Scientist: The target is YlbF from Anaerobranca, a member of the YheA/YmcA/DUF963 family and a cell fate regulator linked to sporulation, competence and biofilm development. The sequence may be only one domain of it.
Target sequence: MNIYDKAYELAKSLKELPEYKEYQRLAEIIKKDSNTLEILLDFRKKNYEIQKMQLAGKTVDPKKIEEGKKLYEIIKLNKYANDFLAMEYRLGKIILDLQRILGESIKMEFPVEDITH
The binder is an antibody Fv, a heavy and a light variable domain, numbered straight along each chain as shown.
Starting binder: VH: EVQLQESGPSLVKPSQTLSLTCSVTGDSRNIYYWSWIRKFPGNKLEYMGYIDTDDDTGYHPSLKSRISITRDTSKNQYYLQLNSVTTEDTATYYCASDSGAVWGAGTTVTVSS VL: DIVLTQSPATLSVTPGDSVSLSCRASQSVDLFLHWYQQKSHESPRLLIKYASILLSGIPSRFSGSGSGTDFTLSINSVETEDFGMYFCQQVYQDPRTFGGGTKLEIK

Folding the sequences together gives this model.
């Protein structure tokens, strides 16, 4: 079994995670609830605005950060939105752990002799 | 920037079907649902329903038996169909994007014999 | 349906005055209340989401407060462009509903 066959097996295992199944179940519920969808979209748009400024090297407006905090508190008042973000966070942690495992297993360091050429 | 424009008849007879079109221009990539709202004489506003990017809809319960919201993504147009209208459906009709961030100018529809 | 009662129905003021507009819900809507402005011959404009979050481009003289059943839109030092109708909207449960509006007019 080659490396790509193993990667597809890992992908199948990811789809069987309780976190992924709950994420998908909540997504279907949220699609049919415009009030919950609006809250999540507002939060994602605010985070995207903040991230875009940070990547451009700009100072983020304190008002935008405060608005993001308010939107997060509003999400906590909606169970489906809160649970959806919790599952998204847990899945993200799993993906980061997998990336770390792969990165630590293979060292692709540039030799010192090559650098001094 | 996004702009919305309603179009359709200004006069409809009782028992007929009201059909309105919302035409969207500009960059709509960040819009995930489109709504229809109407304003009755006397300044009462009613949220009629929405359609999202997966063609899922949600309708006001009092309208559910007679309303249909659809879209044509190739034309970037959104449609309201309201069957069996009465004089009580006389209103100004608006389309709006993402919880009223952008509204059309509105179109006034009178239902009269 | 959740009924929103706005008061007063009409508020007559002189530019420079500070005013408060009330919106009361028939049951708790937590923080899920929006405020709109509609001037004559214009479509509604969203001012505030979730009771207190001012939208970009809206003047800082506008502010919102409240939670549960009792909400207030405040305008510090009313300007001539502020006259028109103001509506609250709950987005707590379907169907979304609007208040009957408050007309802000020049004295």
């Amino acid at each position: 079994m080659n490396i790509y066959d193993k990667a597809y097996e890992l992908a199948k295992s990811l789809k069987e995670l309780p976190e992924y199944k709950e994420y998908q179940r909540l997504a279907e519920i949220i699609k049919k609830d415009s009030n919950t969808l609006e809250i999540l979209l507002d939060f994602r748009k605010k985070n995207y605005e903040i991230q875009k400024m940070q990547l451009a090297g700009k100072t983020v407006d304190p008002k935008k950060i405060e608005e993001g905090k308010k939107l997060y508190e509003i999400i906590k008042l909606n169970k489906y939105a809160n649970d959806f973000l919790a599952m998204e966070y847990r899945l993200g942690k799993i993906i980061l752990d997998l990336q770390r495992i792969l990165g630590e297993s293979i060292k692709m360091e540039f030799p010192v002799e090559d650098i001094t050429h | 920037e996004v702009q919305l424009q309603e179009s359709g008849p200004s006069l409809v007879k009782p028992s007929q079907t009201l059909s309105l079109t919302c035409s969207v221009t500009g960059d709509s990539r960040n819009i995930y649902y489109w709504s229809w709202i109407r304003k009755f004489p006397g300044n009462k506003l009613e949220y009629m329903g929405y359609i999202d990017t997966d063609d899922d809809t949600g309708y006001h319960p009092s309208l559910k038996s007679r309303i249909s919201i659809t879209r044509d993504t190739s034309k970037n147009q959104y449609y309201l169909q309201l069957n069996s209208v009465t004089t009580e459906d006389t209103a100004t009709y608006y389309c709006a994007s993402d919880s009223g961030a952008v509204w059309g100018a509105g179109t006034t529809v009178t239902v009269s014999s | 349906d959740i009924v929103l009662t706005q008061s007063p129905a009409t508020l007559s003021v002189t530019p420079g005055d500070s005013v408060s507009l009330s919106c009361r819900a028939s049951q708790s809507v937590d923080l899920f209340l929006h405020w709109y402005q509609q001037k004559s011959h214009e479509s509604p404009r969203l001012l505030i989401k979730y009771a207190s979050i001012l939208l970009s481009g809206i003047p800082s003289r506008f502010s919102g407060s409240g939670s549960g059943t009792d909400f207030t839109l405040s305008i510090n030092s009313v300007e001539t462009e502020d006259f028109g109708m103001y509506f609250c909207q709950q987005v707590y449960q379907d169907p979304r509903t609007f208040g009957g509006g408050t007309k802000l007019e020049i004295k």
Where does it sit?

Colleague: On a mostly helical face of the target. Ile39, Leu41, Leu71, Ile74 and Leu77 offer greasy surface, while Lys31, Lys45, Glu38 and Asp42 supply charge. Asp33 lies in a loop beside them. The structures are modelled, and every verdict on binding comes from a predicted interface score, not an experiment.

Scientist: The first template is the starting binder. Does heavy-chain D56E + light-chain Y50V + light-chain V91L hold on to the target more tightly?

Colleague: Seemingly not; its predicted grip loosens badly, and the template stays. Light-chain Tyr50, in the second CDR loop, packs on target Ile39, Asp42, Leu71 and Ile74 and hydrogen-bonds to Asp42. Heavy-chain Asp56 and light-chain Val91 make only slight contacts. The model no longer places this candidate reliably. Valine is smaller and cannot make the side-chain hydrogen bond, which may matter, but three changes arrive together.

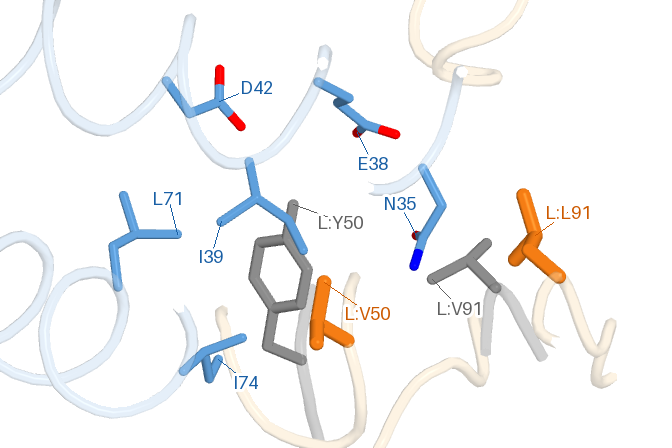
Close-up of light-chain Y50V and V91L near target Glu38, Asp42 and Leu71, with old side chains gray, new ones orange and the target's residues blue. Each close-up shows one of several predicted models, with close polar atoms joined by dashes; the text goes by what most predictions agree on, which may be fewer bonds.

Scientist: We are deciding which designs to keep. Should heavy-chain Y32N + heavy-chain S99H + light-chain Y50F bind worse than the template?

Colleague: Yes, much worse by prediction, so none of it is kept. In the template, heavy-chain Tyr32 packs on target Leu41, and heavy-chain Ser99 packs on and hydrogen-bonds to Glu38. Light-chain Y50F keeps the ring but drops the hydroxyl, so the hydrogen bond to Asp42 is probably lost. With no dependable pose, the three effects can't be separated.

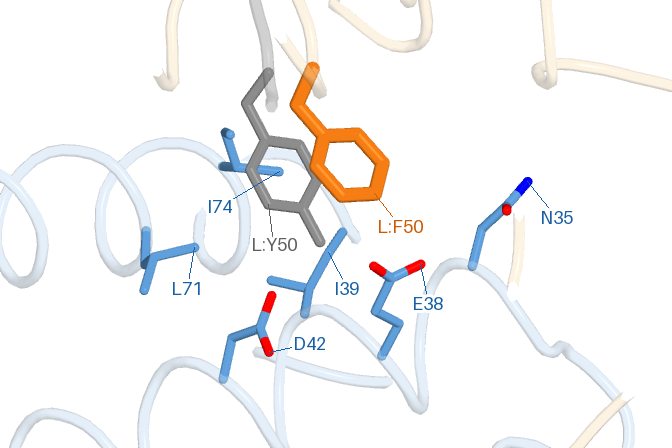
Close-up of light-chain Y50F with target Ile39, Asp42, Leu71 and Ile74.

Scientist: Does light-chain Y50E + L54V + V91I leave binding intact?

Colleague: No, the predictions show it heavily impaired, and the template is unchanged. Light-chain Leu54 only grazes target Glu67, and Val91 is similarly marginal against Asn35 and Glu38. Tyr50 has far more to lose: glutamate would bring a negative charge towards Asp42, which is also negative. That is a likely contributor, though the new interface isn't modelled confidently enough to confirm it.

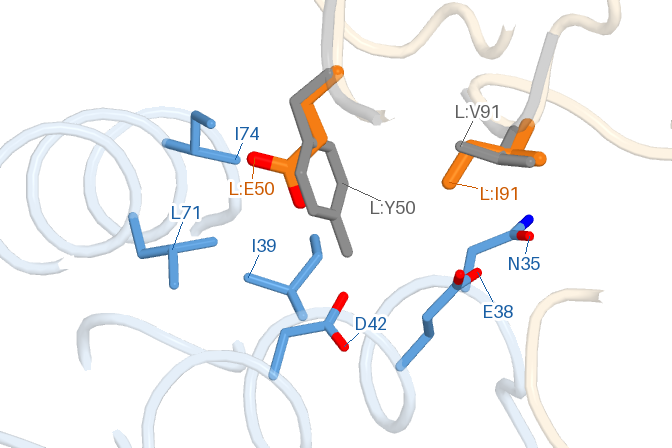
Close-up of light-chain Y50E and V91I, laid onto the earlier design's pose, with target Glu38, Asp42 and Leu71.

Scientist: And heavy-chain Y32M + light-chain Y50H + light-chain I53W: does that candidate grip the target more tightly?

Colleague: Seemingly not; the predicted loss is large, and the template carries on. Light-chain Ile53 packs on target Glu67, Lys70 and Leu71, next to the patch Tyr50 covers. Histidine is still aromatic but smaller and more polar than tyrosine, so it may suit those greasy neighbours less well. The modelled pose is too uncertain to say which change does the harm.

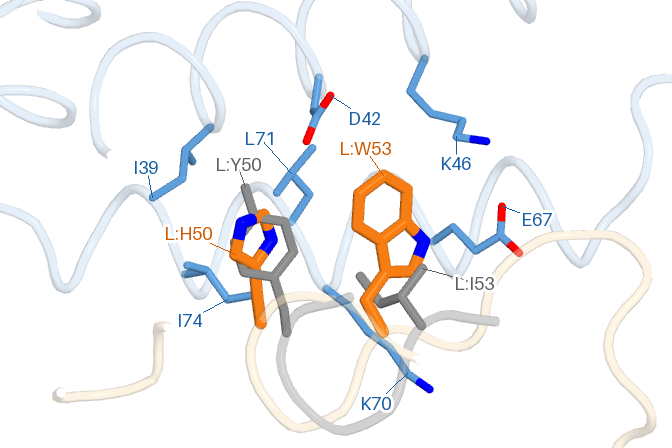
Close-up of light-chain Y50H and I53W with target Asp42, Glu67, Lys70 and Leu71.

Scientist: Next is heavy-chain Y33F + light-chain V29I. Should we expect it to bind worse than the template?

Colleague: No, it is expected to bind better, so both changes enter the template. Heavy-chain residue 33, in the first CDR loop, goes from a slight touch on target Glu38 as tyrosine to packing against it as phenylalanine. Perhaps the less polar ring settles more easily there. Light-chain residue 29 has no steady target contact before or after, so its share of the gain is unclear.

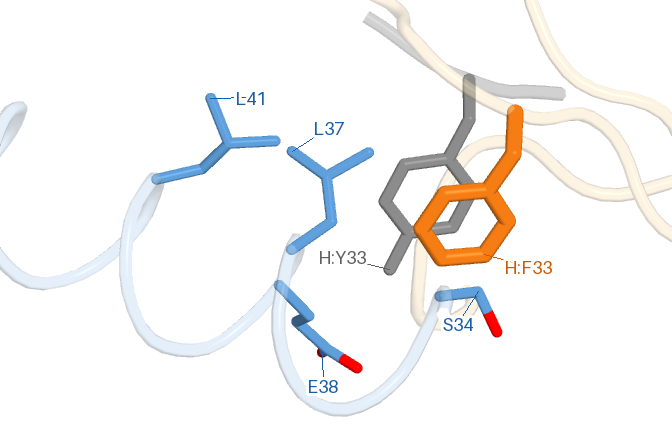
Close-up of heavy-chain Y33F with target Ser34, Leu37, Glu38 and Leu41.

Scientist: From that new template, does heavy-chain D56W + light-chain K49R + light-chain Y50M leave binding intact?

Colleague: No, it is predicted to be severely impaired, and the template stands. Light-chain Lys49, a framework residue, forms salt bridges with target Glu38 and Asp42. Arginine keeps that positive charge, so charge alone doesn't explain the result. Methionine at 50 is greasy but lacks both the ring and the hydroxyl, a plausible weakness. Heavy-chain D56W can't be excluded as a cause, since no trustworthy pose emerges.

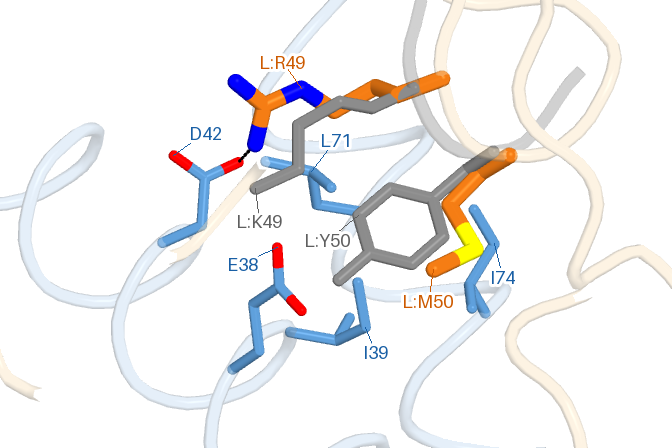
Close-up of light-chain Y50M and K49R with target Glu38, Asp42, Leu71 and Ile74.

Scientist: Now two heavy-chain changes, F33N + D54H. Does the pair hold on more tightly?

Colleague: Seemingly not; the predicted grip is far weaker, and both are dropped. This time the pose is readable. Asn33 only brushes target Ser34 and Leu37, where Phe33 packs on Glu38. Asp54 has a salt bridge with Lys31, but His54 merely grazes that lysine, probably because the negative charge is gone. Heavy-chain Ser99 also loses its contacts with Glu38. The pair can't be split.

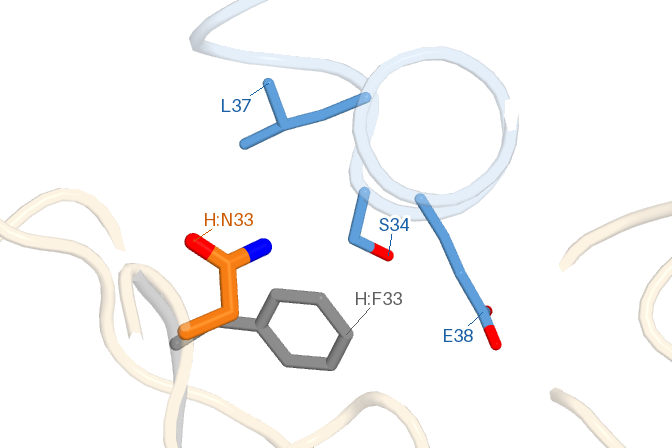
Close-up of heavy-chain F33N with target Ser34, Leu37 and Glu38.

Scientist: Would heavy-chain D56Y + light-chain S52F + light-chain V91K be a worse binder than the template?

Colleague: No, about the same by prediction, so the template isn't replaced. Tyr56 packs on target Lys32, Phe52 packs on Lys70, and Lys91 forms a salt bridge with Glu38. Heavy-chain Phe33 also picks up Leu37. Against that, heavy-chain Ser99 and light-chain His34 lose their contacts with Glu38. The gains and losses may roughly cancel.

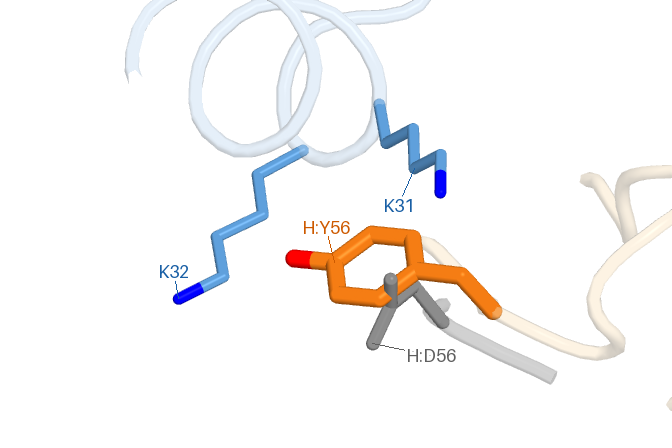
Close-up of heavy-chain D56Y with target Lys31 and Lys32.

Scientist: Does light-chain Y92L + R96S leave binding intact?

Colleague: No, the model predicts a large loss, and the template remains. Arg96, in the third light-chain CDR loop, hydrogen-bonds to target Asn35 and forms a salt bridge with Glu38. Ser96 has no steady contact, being short and uncharged. Residue 92 touches Asn35 only lightly either way. A new hydrogen bond from the backbone of light-chain Val91 to Asn35 doesn't make up the difference. Arg96 is the likelier culprit, though not an isolated one.

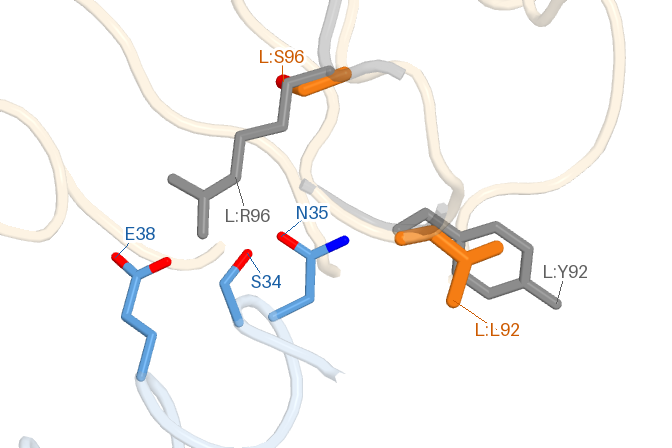
Close-up of light-chain R96S and Y92L with target Ser34, Asn35 and Glu38.

Scientist: Three light-chain changes next: L31R + Y50T + D94S. Is the grip tighter?

Colleague: Seemingly not; it is predicted to be much looser, and the template keeps its place. Leu31 packs on target Ile74 and Leu77, and arginine would set a charge against that greasy pair, a reasonable suspect. Tyr50 loses its ring as well, and Asp94 has a hydrogen bond to Asn35 at stake. The model can't settle on a pose, so blame stays shared.

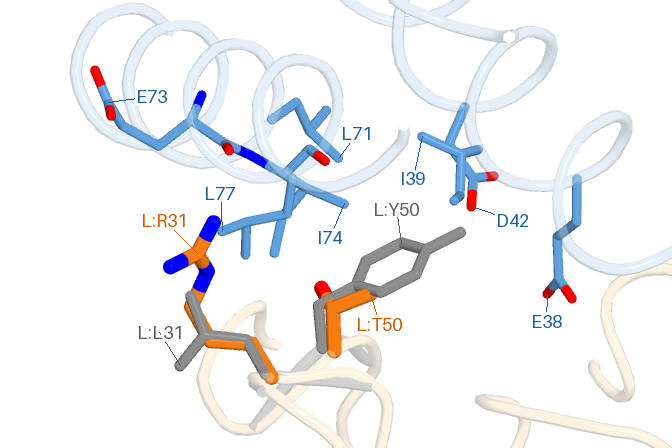
Close-up of light-chain Y50T and L31R, laid onto the earlier design's pose, with target Asp42, Leu71, Ile74 and Leu77.

Scientist: Heavy-chain F33Y + D55G puts the original tyrosine back at 33. Should it bind worse than the template?

Colleague: No, about the same is the prediction, and the template keeps Phe33. Tyr33 touches target Ser34, Leu37 and Glu38 only lightly, where Phe33 packs on Glu38. Residue 55 has no steady contact in either form. So the benefit of phenylalanine looks less certain than it did, unless D55G offsets a loss. The contacts don't decide between those readings.

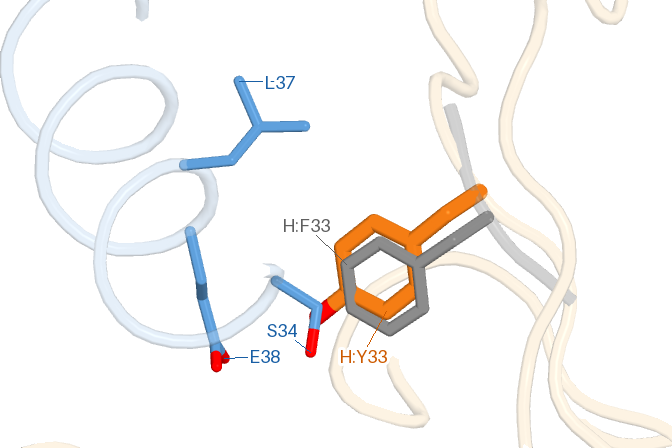
Close-up of heavy-chain F33Y with target Ser34, Leu37 and Glu38.

Scientist: Does heavy-chain S99N + light-chain K49Y leave binding intact?

Colleague: No, a large impairment is predicted, and neither change is adopted. Light-chain Tyr50 is untouched here, so it can't be blamed. K49Y removes the positive charge that pairs with target Glu38 and Asp42, which probably hurts. Heavy-chain Ser99 also contacts Glu38, so S99N may contribute. The interface isn't predicted clearly enough to weigh them.

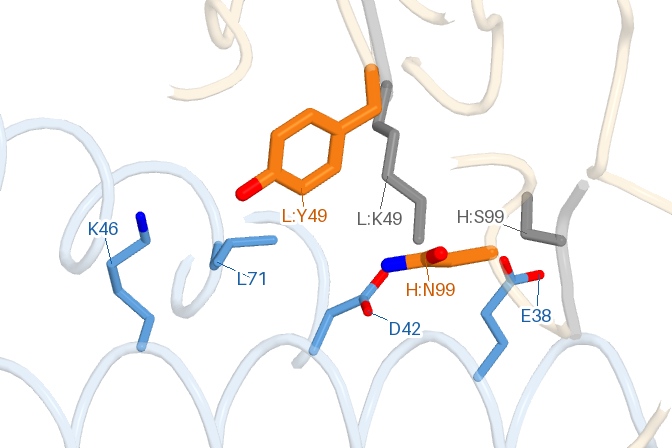
Close-up of light-chain K49Y and heavy-chain S99N with target Glu38, Asp42 and Leu71.

Scientist: What about heavy-chain S99D + light-chain Y92N + light-chain R96Q? Does it hold on more tightly?

Colleague: Seemingly not; the predicted grip is far poorer, and the template is kept. Two of these changes shift the charge around target Glu38 the wrong way: S99D adds a negative one, and R96Q removes a positive one. That fits the loss, but without a dependable pose neither can be singled out. Light-chain Tyr92 has only a slight contact to lose.

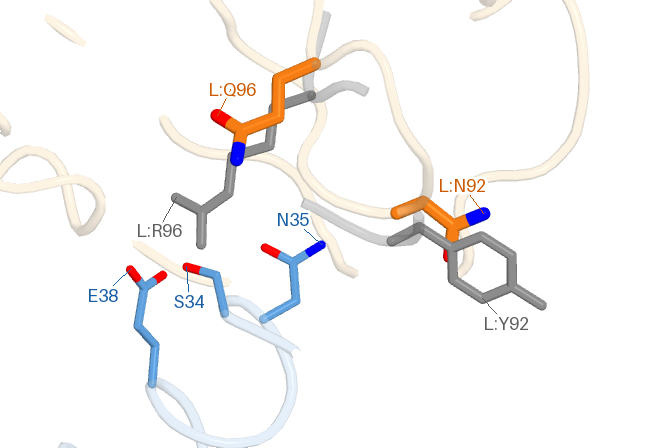
Close-up of light-chain R96Q and Y92N with target Ser34, Asn35 and Glu38.

Scientist: Should heavy-chain S99G + light-chain Y50T + light-chain D94M bind worse than the template?

Colleague: Yes, far worse as modelled, so the template is unaltered. Threonine at 50 keeps a hydroxyl but not the aromatic bulk that covers target Ile39, Leu71 and Ile74, a likely handicap. Glycine at heavy-chain 99 has no side chain to reach Glu38, and methionine at light-chain 94 is a poor substitute for a residue hydrogen-bonding to Asn35. Their separate costs remain unknown.

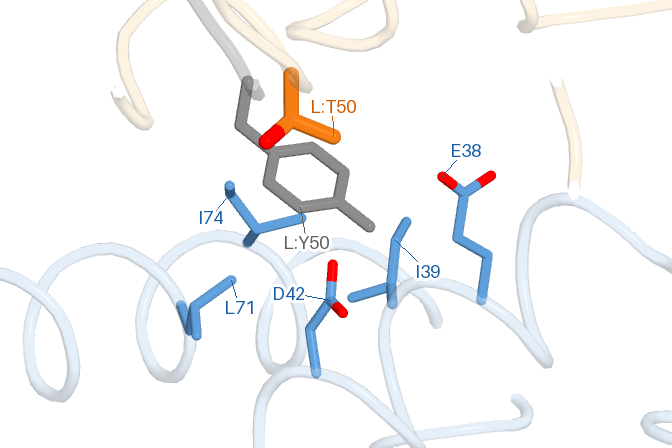
Close-up of light-chain Y50T with target Ile39, Asp42, Leu71 and Ile74.

Scientist: Does light-chain H34Y + K49I + Y50P leave binding intact?

Colleague: No, the prediction is a severe loss, and the template stays put. All three positions work in the template: His34 hydrogen-bonds to target Glu38, Lys49 pairs with Glu38 and Asp42, and Tyr50 covers the greasy patch. Isoleucine can't replace lysine's charge, which is probably part of the trouble. The pose is unreliable, so the rest is open.

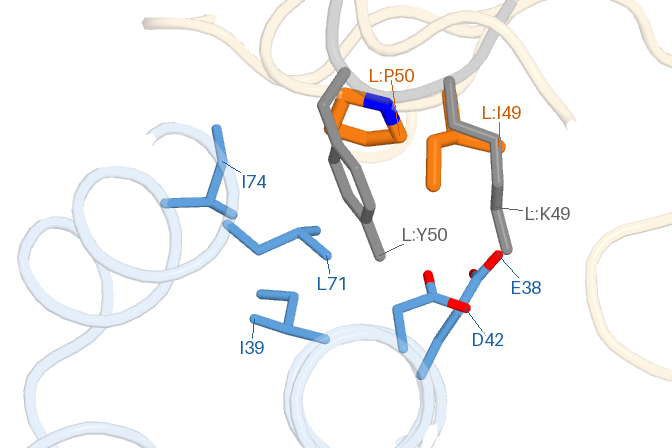
Close-up of light-chain Y50P and K49I, laid onto the earlier design's pose, with target Glu38, Asp42 and Leu71.

Scientist: Take heavy-chain D56G + light-chain D30Q + light-chain D94N. Is its hold on the target tighter?

Colleague: Seemingly yes; binding is predicted to improve, and all three changes join the template. Light-chain Gln30 packs on target Leu77, where Asp30 barely reached it; losing the charge may help beside a greasy residue. Asn94 keeps the hydrogen bond to Asn35. Heavy-chain Gly56 still skims Lys31, and Phe33 gains packing on Leu37. The credit belongs to the set.

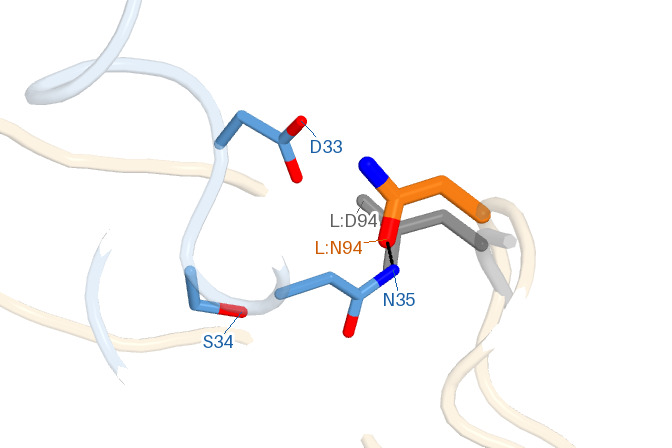
Close-up of light-chain D94N with target Asp33, Ser34 and Asn35.

Scientist: And light-chain I53L + Y92V, tried on that updated template: should it bind worse?

Colleague: No, about the same by prediction, so the template is retained. Leu53 still packs on target Glu67 and Leu71 but gives up Lys70; the two side chains are alike in size and greasiness, which may be why little changes. Val92 touches Asn35 as lightly as Tyr92 did. Heavy-chain Phe33 loses Leu37, and light-chain Arg96 loses a hydrogen bond to the backbone of Ser34, with no clear penalty.

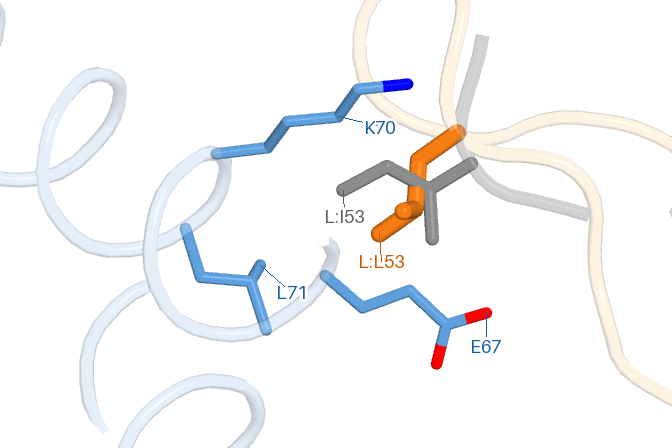
Close-up of light-chain I53L with target Glu67, Lys70 and Leu71.

Scientist: So which design is the overall best?

Colleague: The template carrying heavy-chain Y33F + D56G and light-chain V29I + D30Q + D94N. It is predicted to bind far better than the starting binder, with a confidently modelled interface.
Final binder: VH: EVQLQESGPSLVKPSQTLSLTCSVTGDSRNIYFWSWIRKFPGNKLEYMGYIDTDDGTGYHPSLKSRISITRDTSKNQYYLQLNSVTTEDTATYYCASDSGAVWGAGTTVTVSS VL: DIVLTQSPATLSVTPGDSVSLSCRASQSIQLFLHWYQQKSHESPRLLIKYASILLSGIPSRFSGSGSGTDFTLSINSVETEDFGMYFCQQVYQNPRTFGGGTKLEIK

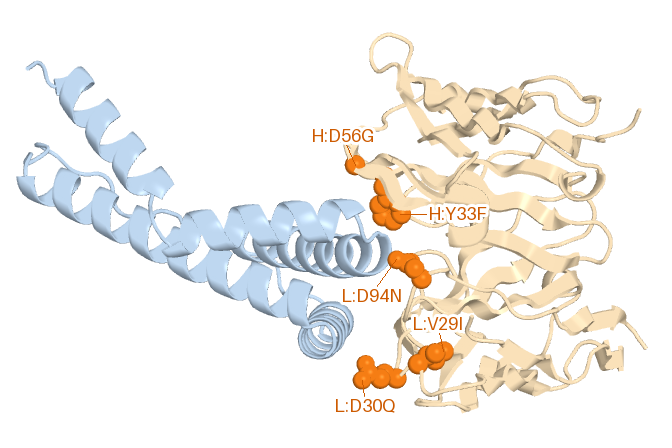
The whole final complex, target pale blue and binder pale orange, with the side chains that differ from the start as orange spheres.

Scientist: What does this target want from a binder?

Colleague: The predictions favor a large aromatic side chain with a hydroxyl at light-chain 50, over target Ile39, Leu71 and Ile74 and beside Asp42. Every replacement there fares far worse, though always alongside other changes. Around it, they favor greasy side chains at light-chain 31, 32 and 53; leucine serves about as well as isoleucine at 53.

Charge should complement the target. Keep a positive residue at light-chain 96 for Glu38, and lysine at light-chain 49 for Glu38 and Asp42; even arginine at 49 appears only in a failing set. Keep acids at heavy-chain 54 and 98, facing Lys31 and Lys45, though 98 is never varied. Avoid adding negative charge near Glu38 or Asp42, or placing a charge against Ile74 and Leu77.

Other positions call for more caution. Heavy-chain 33 accepts phenylalanine or tyrosine, while asparagine appears in a losing pair. Heavy-chain Tyr32 and Ser99 are best left alone, though Ser99's contacts can vanish without a clear penalty. Heavy-chain 56 looks tolerant, taking glycine or tyrosine in sets that hold up. At light-chain 94, asparagine keeps the useful hydrogen bond without the negative charge near Asp33.